# Fitting a nanobody to a Roseburia anti-sigma factor antagonist

The only tryptophan in this anti-sigma factor antagonist from Roseburia sits at the end of a helix, just beyond a pair of leucines. That helix and a neighboring strand form our nanobody's site.

Target: MEAAYRKEADCMIVPMPREVDHHVAGNMSREIDLLAESWHVHRIVFDFAGTDFMDSSGIGILIGRKKTMDMHAGKVTAVNLGERVYKIFEKSGLFQIISLEEEEK

Starting nanobody: EVQLVESGGGVVQPGRSLRLSCAASGFTLSEAELHWVRQAPGKGLEWIGNIFSGGDVDYNPSLKSLVTISRDDSTNTLYLQMNSLRAEDTAIYYCARVVPLGRTGDNDIVRLFWGKGTLVTVSS

Folding the sequences together gives this model.
Amino acid sequence: MEAAYRKEADCMIVPMPREVDHHVAGNMSREIDLLAESWHVHRIVFDFAGTDFMDSSGIGILIGRKKTMDMHAGKVTAVNLGERVYKIFEKSGLFQIISLEEEEK
Amino acid sequence: EVQLVESGGGVVQPGRSLRLSCAASGFTLSEAELHWVRQAPGKGLEWIGNIFSGGDVDYNPSLKSLVTISRDDSTNTLYLQMNSLRAEDTAIYYCARVVPLGRTGDNDIVRLFWGKGTLVTVSS
């Protein structure tokens, strides 16, 4: 699935695919890094509205982008977590570093 | 059939210059937003710069003195000129197109298309 990234001022919204795994993680990471740098973003919002599953590769996307944004005093948040993804956030400890945010249209 | 094909990579000696090409097909390059990026071994992706459809270029501030982005509309080709190459410039270099898909509310929506990459190795 090809992602359609959204830009709003200095905020980037990243629609996560149905399954966030090793098949998509590398390409997504490089696309997010390119856009975040070229757009000079200060906030990345991961949108899980269409996501049913995420494995360790997907967790790595989030951790890696959080690390990068922290170096620039930026923020990483997530929206629209379904039940299964929410459980993954809980078990992995992701809520310690990524907060939930209400999605704006 | 939208394609981006990088070329011009190879092994070069430190201190030399190198010009990379990105041949575009399936779209008119002068009407598009194009980016150069690189990834060194074991490192994350590094944005080099971009050229907008109007011809304005924006650069990564840390690389601005070392690189020049240009295009040739007659051959539909994007270029990256790199000068005074050093070992840390060893990387796979990619070109990428940012395609606007429209707007939703205050959001601009885009999609990316990537080339295959070309390897540059700076080594004595």

Every structure and outcome here is a model's prediction, and none comes from experiment. Numbering runs sequentially along each chain, without an antibody scheme.

Initially, the binder's CDR3 loop pairs its backbone with target Y5 and K7, while its H35, V37, L45, L112 and W114 gather around target L34. Each round alters the best design so far, the incumbent, and is judged against it.

## Round 1: H to T at position 35

H to T at position 35 — predicted call: worse. This CDR1 histidine rests against target L34. Threonine may be too short to reach, though the variant yields no reliable pose to check.

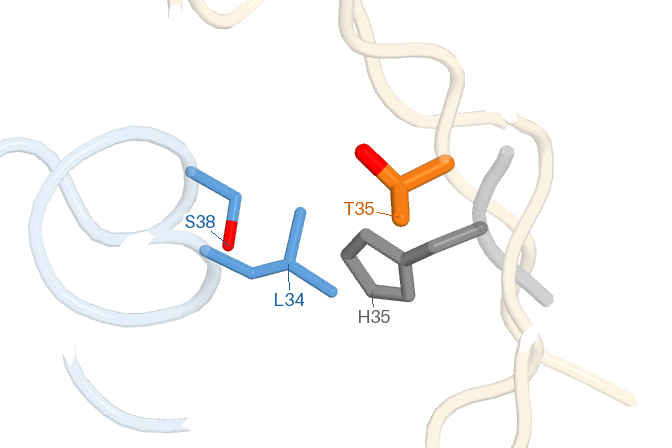
H to T at position 35, with the old side chain gray, the new one orange, and target L34 and S38 blue. Each close-up shows one of several predicted models, with close polar atoms joined by dashes; the description keeps to bonds found in a majority of the models.

## Round 2: I to F at position 109

I to F at position 109 seems to hurt predicted binding. The CDR3 isoleucine touches target A4. With phenylalanine the complex is uncertain, perhaps because a rigid ring fits poorly beside the paired backbones.

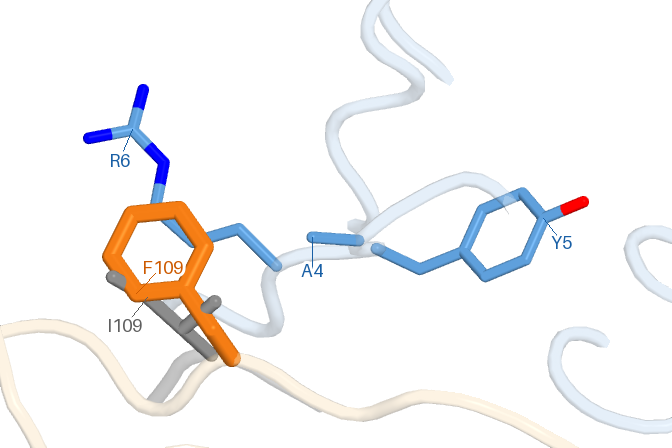
I to F at position 109, beside target A4, Y5 and R6.

## Round 3: H to D at position 35, D to N at position 106

With H to D at position 35 and D to N at position 106, affinity is estimated to be lower than the incumbent's. Asparagine removes a negative charge near target E8, while aspartate puts one beside oily target L34. The latter looks costly, but the pose is unreliable and the effects cannot be separated.

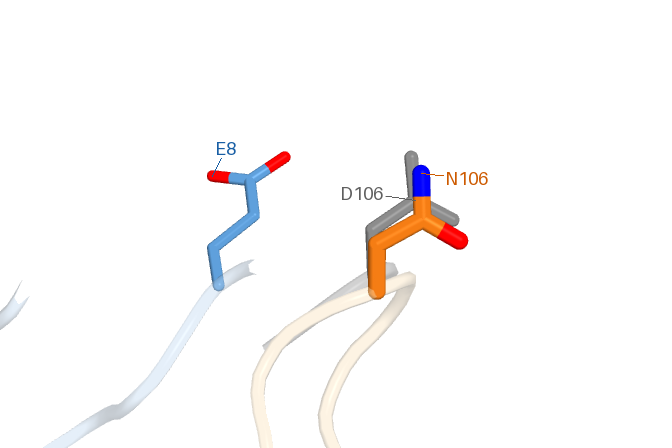
D to N at position 106, near target E8.

## Round 4: V to I at position 57

The variant with V to I at position 57 shows better predicted binding and becomes the incumbent. Neither side chain at this CDR2 position touches the target consistently, so the contacts leave the gain unexplained.

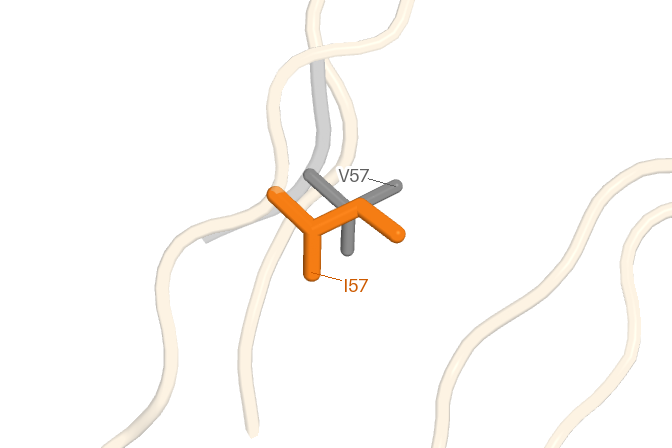
V to I at position 57, with no target residue close enough to draw.

## Round 5: L to Y at position 112

If I had to sum up the prediction for L to Y at position 112, it'd be "far worse". This CDR3 leucine nestles against target E31, L34 and L35. Tyrosine leaves no trustworthy pose, suggesting that its ring and hydroxyl overfill the space.

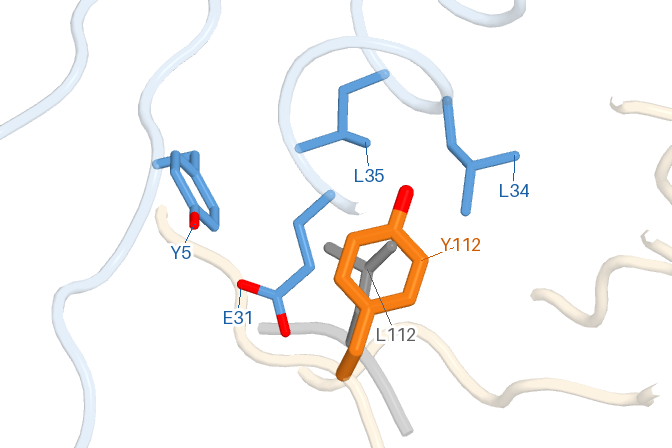
L to Y at position 112, among target Y5, E31, L34 and L35.

## Round 6: D to L at position 108

Given D to L at position 108, the binder is expected to bind far better. Both CDR3 residues make a backbone hydrogen bond with target K7, but their neighbors shift. Binder D106 leaves the like-charged target E8, binder N107 trades its hydrogen bond to E8 for packing, and binder I109 meets target R6.

Shedding negative charge may help the loop settle along the strand. L108 joins I57 in the incumbent.

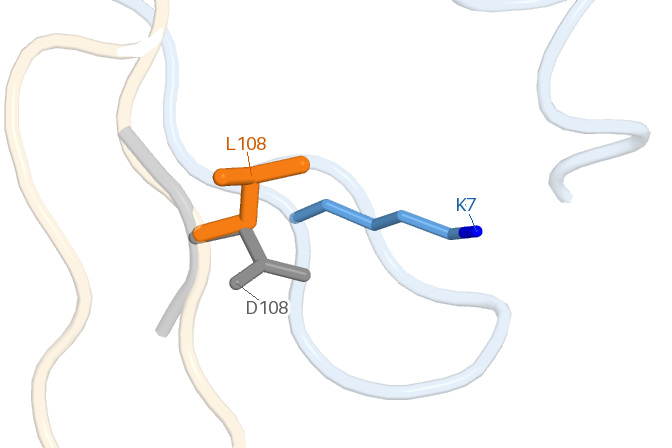
D to L at position 108, beside target K7.

## Round 7: L to W at position 108

L to W at position 108 — predicted call: far worse. Leucine's backbone pairs with target K7, whereas the tryptophan variant cannot be placed reliably. Being hydrophobic is apparently not enough, and the bulky ring may disrupt the pairing.

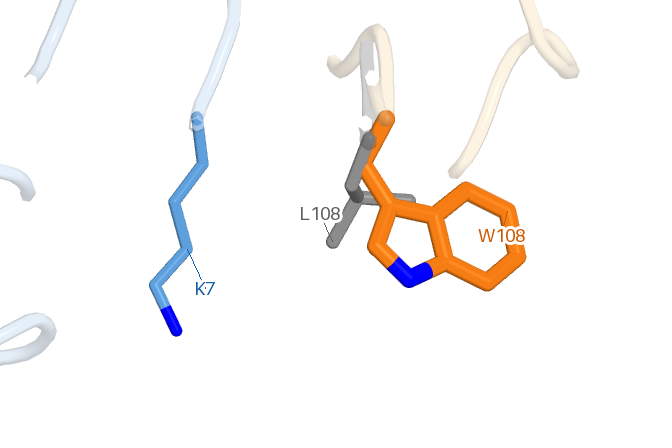
L to W at position 108, beside target K7.

## Round 8: V to A at position 110

V to A at position 110 seems to hurt predicted binding badly. This CDR3 valine bridges the target's strand and helix, its backbone bonding to Y5 and its side chain touching L35 and W39. Alanine gives no dependable pose, plausibly because a methyl group cannot span the gap.

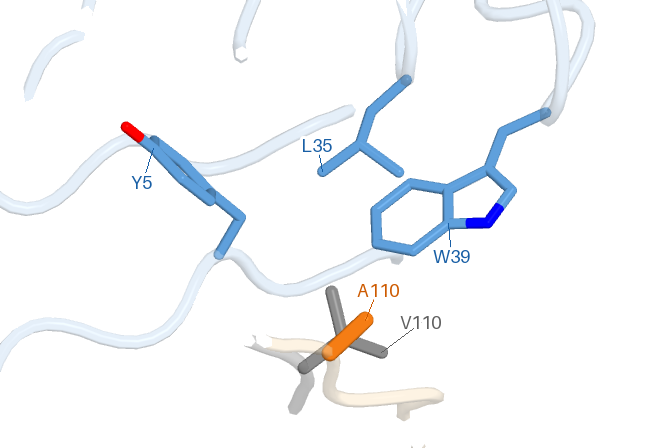
V to A at position 110, with target Y5, L35 and W39.

## Round 9: H to Q at position 35, L to Q at position 108

With H to Q at position 35 and L to Q at position 108, estimated affinity falls far below the incumbent's. Binder Q35 still touches target L34 and adds a hydrogen bond to target S38, while Q108 keeps the backbone bond to target K7.

However, binder L45 loses target D33 and L34, and binder D106 again approaches target E8. Either substitution could be responsible, and an extra hydrogen bond evidently guarantees nothing.

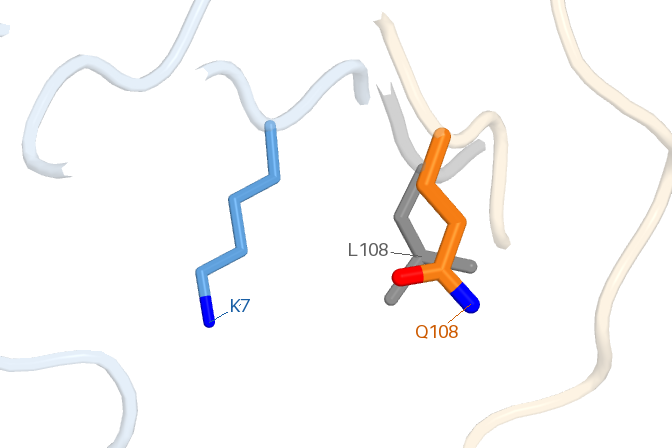
L to Q at position 108, beside target K7.

## Round 10: L to V at position 29

The variant with L to V at position 29 shows essentially unchanged predicted binding. Neither CDR1 residue makes lasting contact with the target. Binder V98 picks up target L35 without clear benefit, and the incumbent stays.

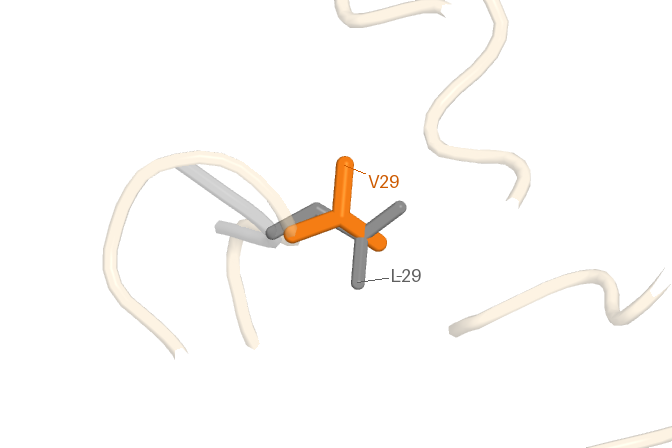
L to V at position 29, with no target residue close enough to draw.

## Round 11: N to H at position 107

In a word, the prediction for N to H at position 107 is "neutral". Histidine preserves this CDR3 position's packing against target R6 and E8 and adds a hydrogen bond to E8. Binder D106 also nears that glutamate, so repulsion may offset the bond. N107 stays.

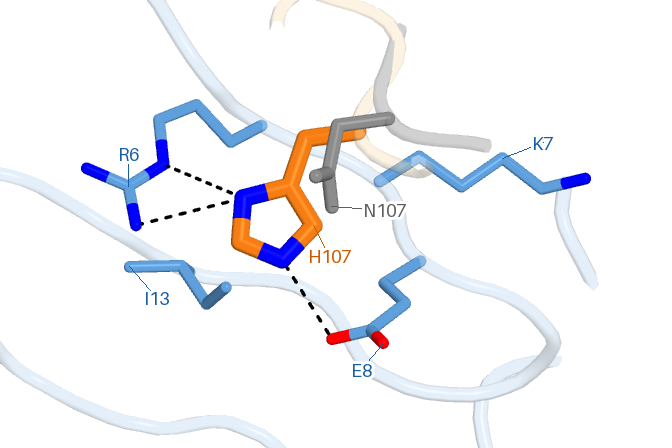
N to H at position 107, with target R6, K7, E8 and I13.

## Round 12: N to P at position 107, L to V at position 112

Given N to P at position 107 and L to V at position 112, the binder is expected to bind much as before. Proline keeps target R6 but loses E8, and valine keeps target E31 and L35 but loses Y5 and L34. New packing, of binder V98 against target L35 and binder L108 against target K7, may compensate. Neither substitution is kept.

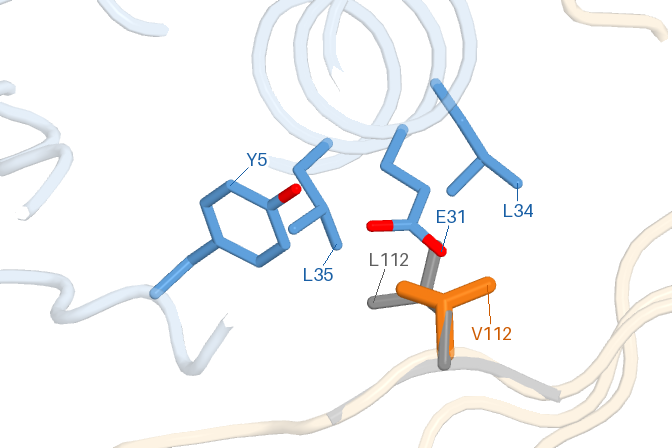
L to V at position 112, among target Y5, E31, L34 and L35.

## Round 13: R to V at position 111

R to V at position 111 — predicted call: no real difference. The CDR3 arginine lies against target E2, whereas valine touches target A4, and binder V98 gains target L35. Positive charge looks dispensable here, though the incumbent retains R111.

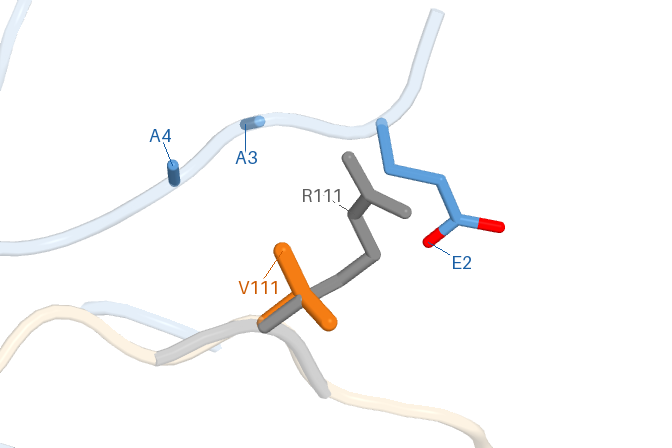
R to V at position 111, near target E2, A3 and A4.

## Round 14: L to V at position 29, V to H at position 99

Pairing L to V at position 29 with V to H at position 99 seems to help predicted binding, and both enter the incumbent. Neither position holds a target contact before or after.

Binder V98 gains target L35, but it also does so with V29 alone, which is neutral. That points to H99 in CDR3, by itself or together with V29, for reasons the contacts don't reveal.

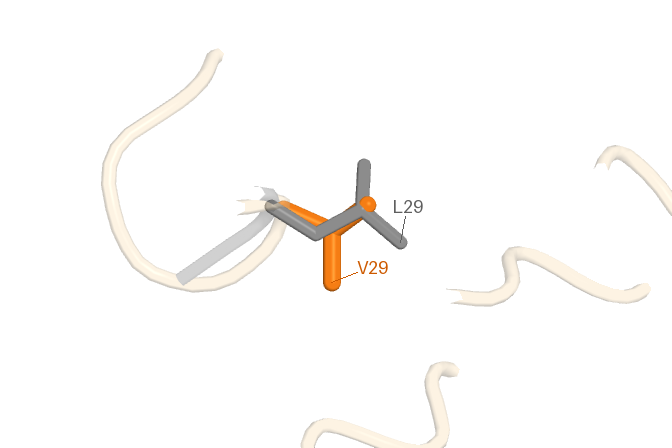
L to V at position 29, with no target residue near enough to show.

## Round 15: H to M at position 35

With H to M at position 35, affinity is estimated to be far lower than the incumbent's. Methionine still meets target L34, but binder L45 loses target D33, and binder V98 and V110 lose target L35. The flexible chain may unsettle the wider fit against the helix.

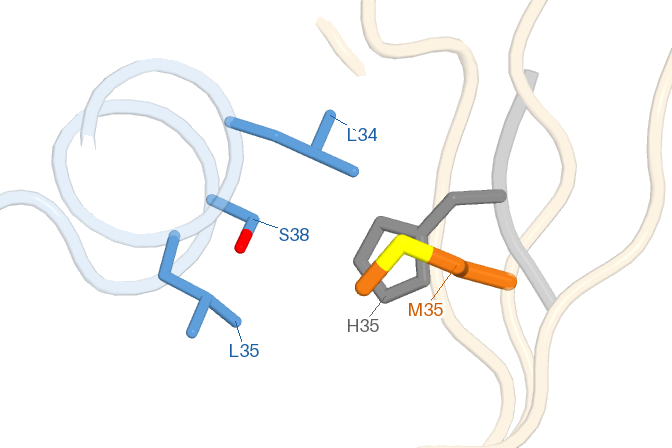
H to M at position 35, with target L34, L35 and S38.

## Round 16: H to L at position 35

The variant with H to L at position 35 shows much poorer predicted binding. Contact with target L34 survives, binder E33 hydrogen-bonds to target W39, and binder W47 gains target L34 and H40. Meanwhile, binder L45 loses target D33 and L34, and binder V98 loses target L35. Replacing the flat, polar ring appears to shift the interface unfavorably.

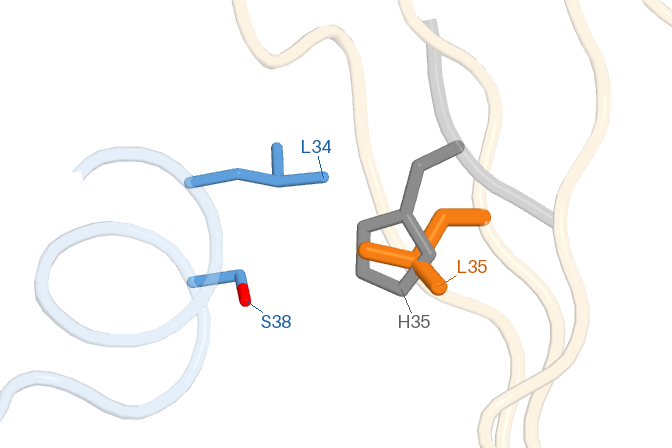
H to L at position 35, with target L34 and S38.

## Round 17: D to Q at position 106, L to A at position 112

I'd sum up the prediction for D to Q at position 106 plus L to A at position 112 as "far worse". Residue 106 only grazes the target either way. Alanine keeps target E31 but gives up Y5, L34 and L35, making lost hydrophobic packing the likelier cause, although neither substitution is tested alone.

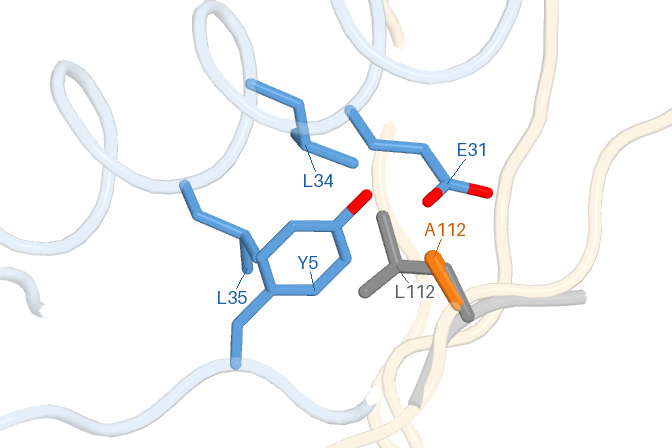
L to A at position 112, among target Y5, E31, L34 and L35.

## Round 18: H to M at position 35, R to K at position 111

Given H to M at position 35 and R to K at position 111, the binder is expected to bind far worse. The incumbent's H35 touches target L34 and its R111 forms a salt bridge with target E2, but the variant has no convincing pose. Methionine alone already carries a large penalty, so lysine's share is unknown.

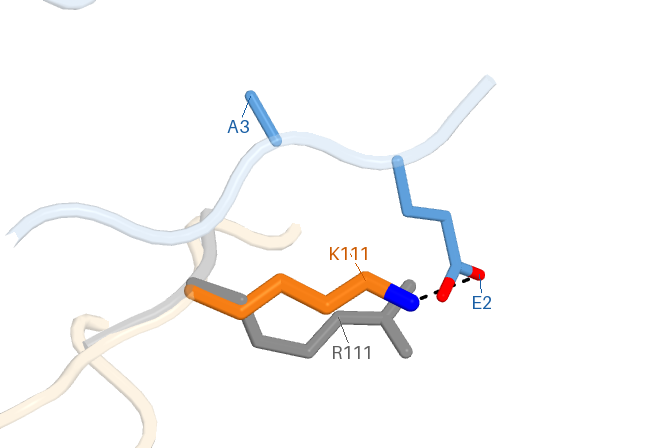
R to K at position 111, near target E2 and A3.

## The design with V29, I57, H99 and L108

The overall best is the round 14 design, predicted to bind far better than the start and modelled with a confident interface. It carries L to V at position 29, V to I at position 57, V to H at position 99 and D to L at position 108.

Final nanobody: EVQLVESGGGVVQPGRSLRLSCAASGFTVSEAELHWVRQAPGKGLEWIGNIFSGGDIDYNPSLKSLVTISRDDSTNTLYLQMNSLRAEDTAIYYCARVHPLGRTGDNLIVRLFWGKGTLVTVSS

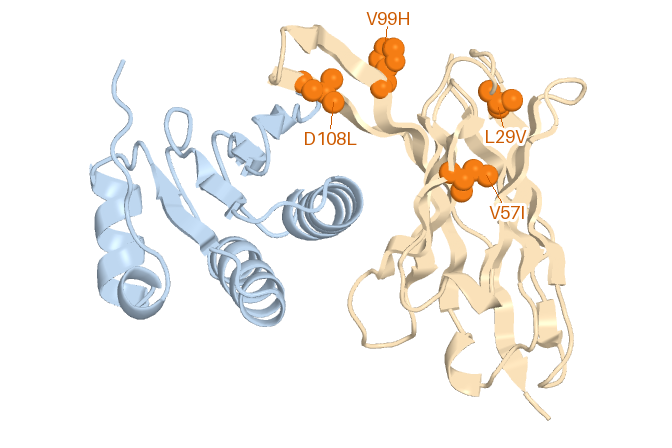
The final complex, with the target pale blue, the binder pale orange, and side chains that differ from the start as orange spheres.

## What this target wants

The predictions favor a binder that grips strand and helix together. The backbones of binder L108 and V110 pair with target K7 and Y5. Binder V98, V110 and L112 cover target L35, with V110 also reaching target W39, while binder H35 and framework V37, L45 and W114 surround target L34.

In CDR3, they favor medium-sized aliphatic side chains: leucine at 108, isoleucine at 109, valine at 110, and leucine or possibly valine at 112. Histidine is preferred at binder position 35 over every alternative tried, while 107 and 111 are more forgiving. I57 and the V29–H99 pair help without steady target contact.

The models argue against large aromatics at binder positions 108, 109 and 112, aspartate at 108, and alanine at 110 and probably 112.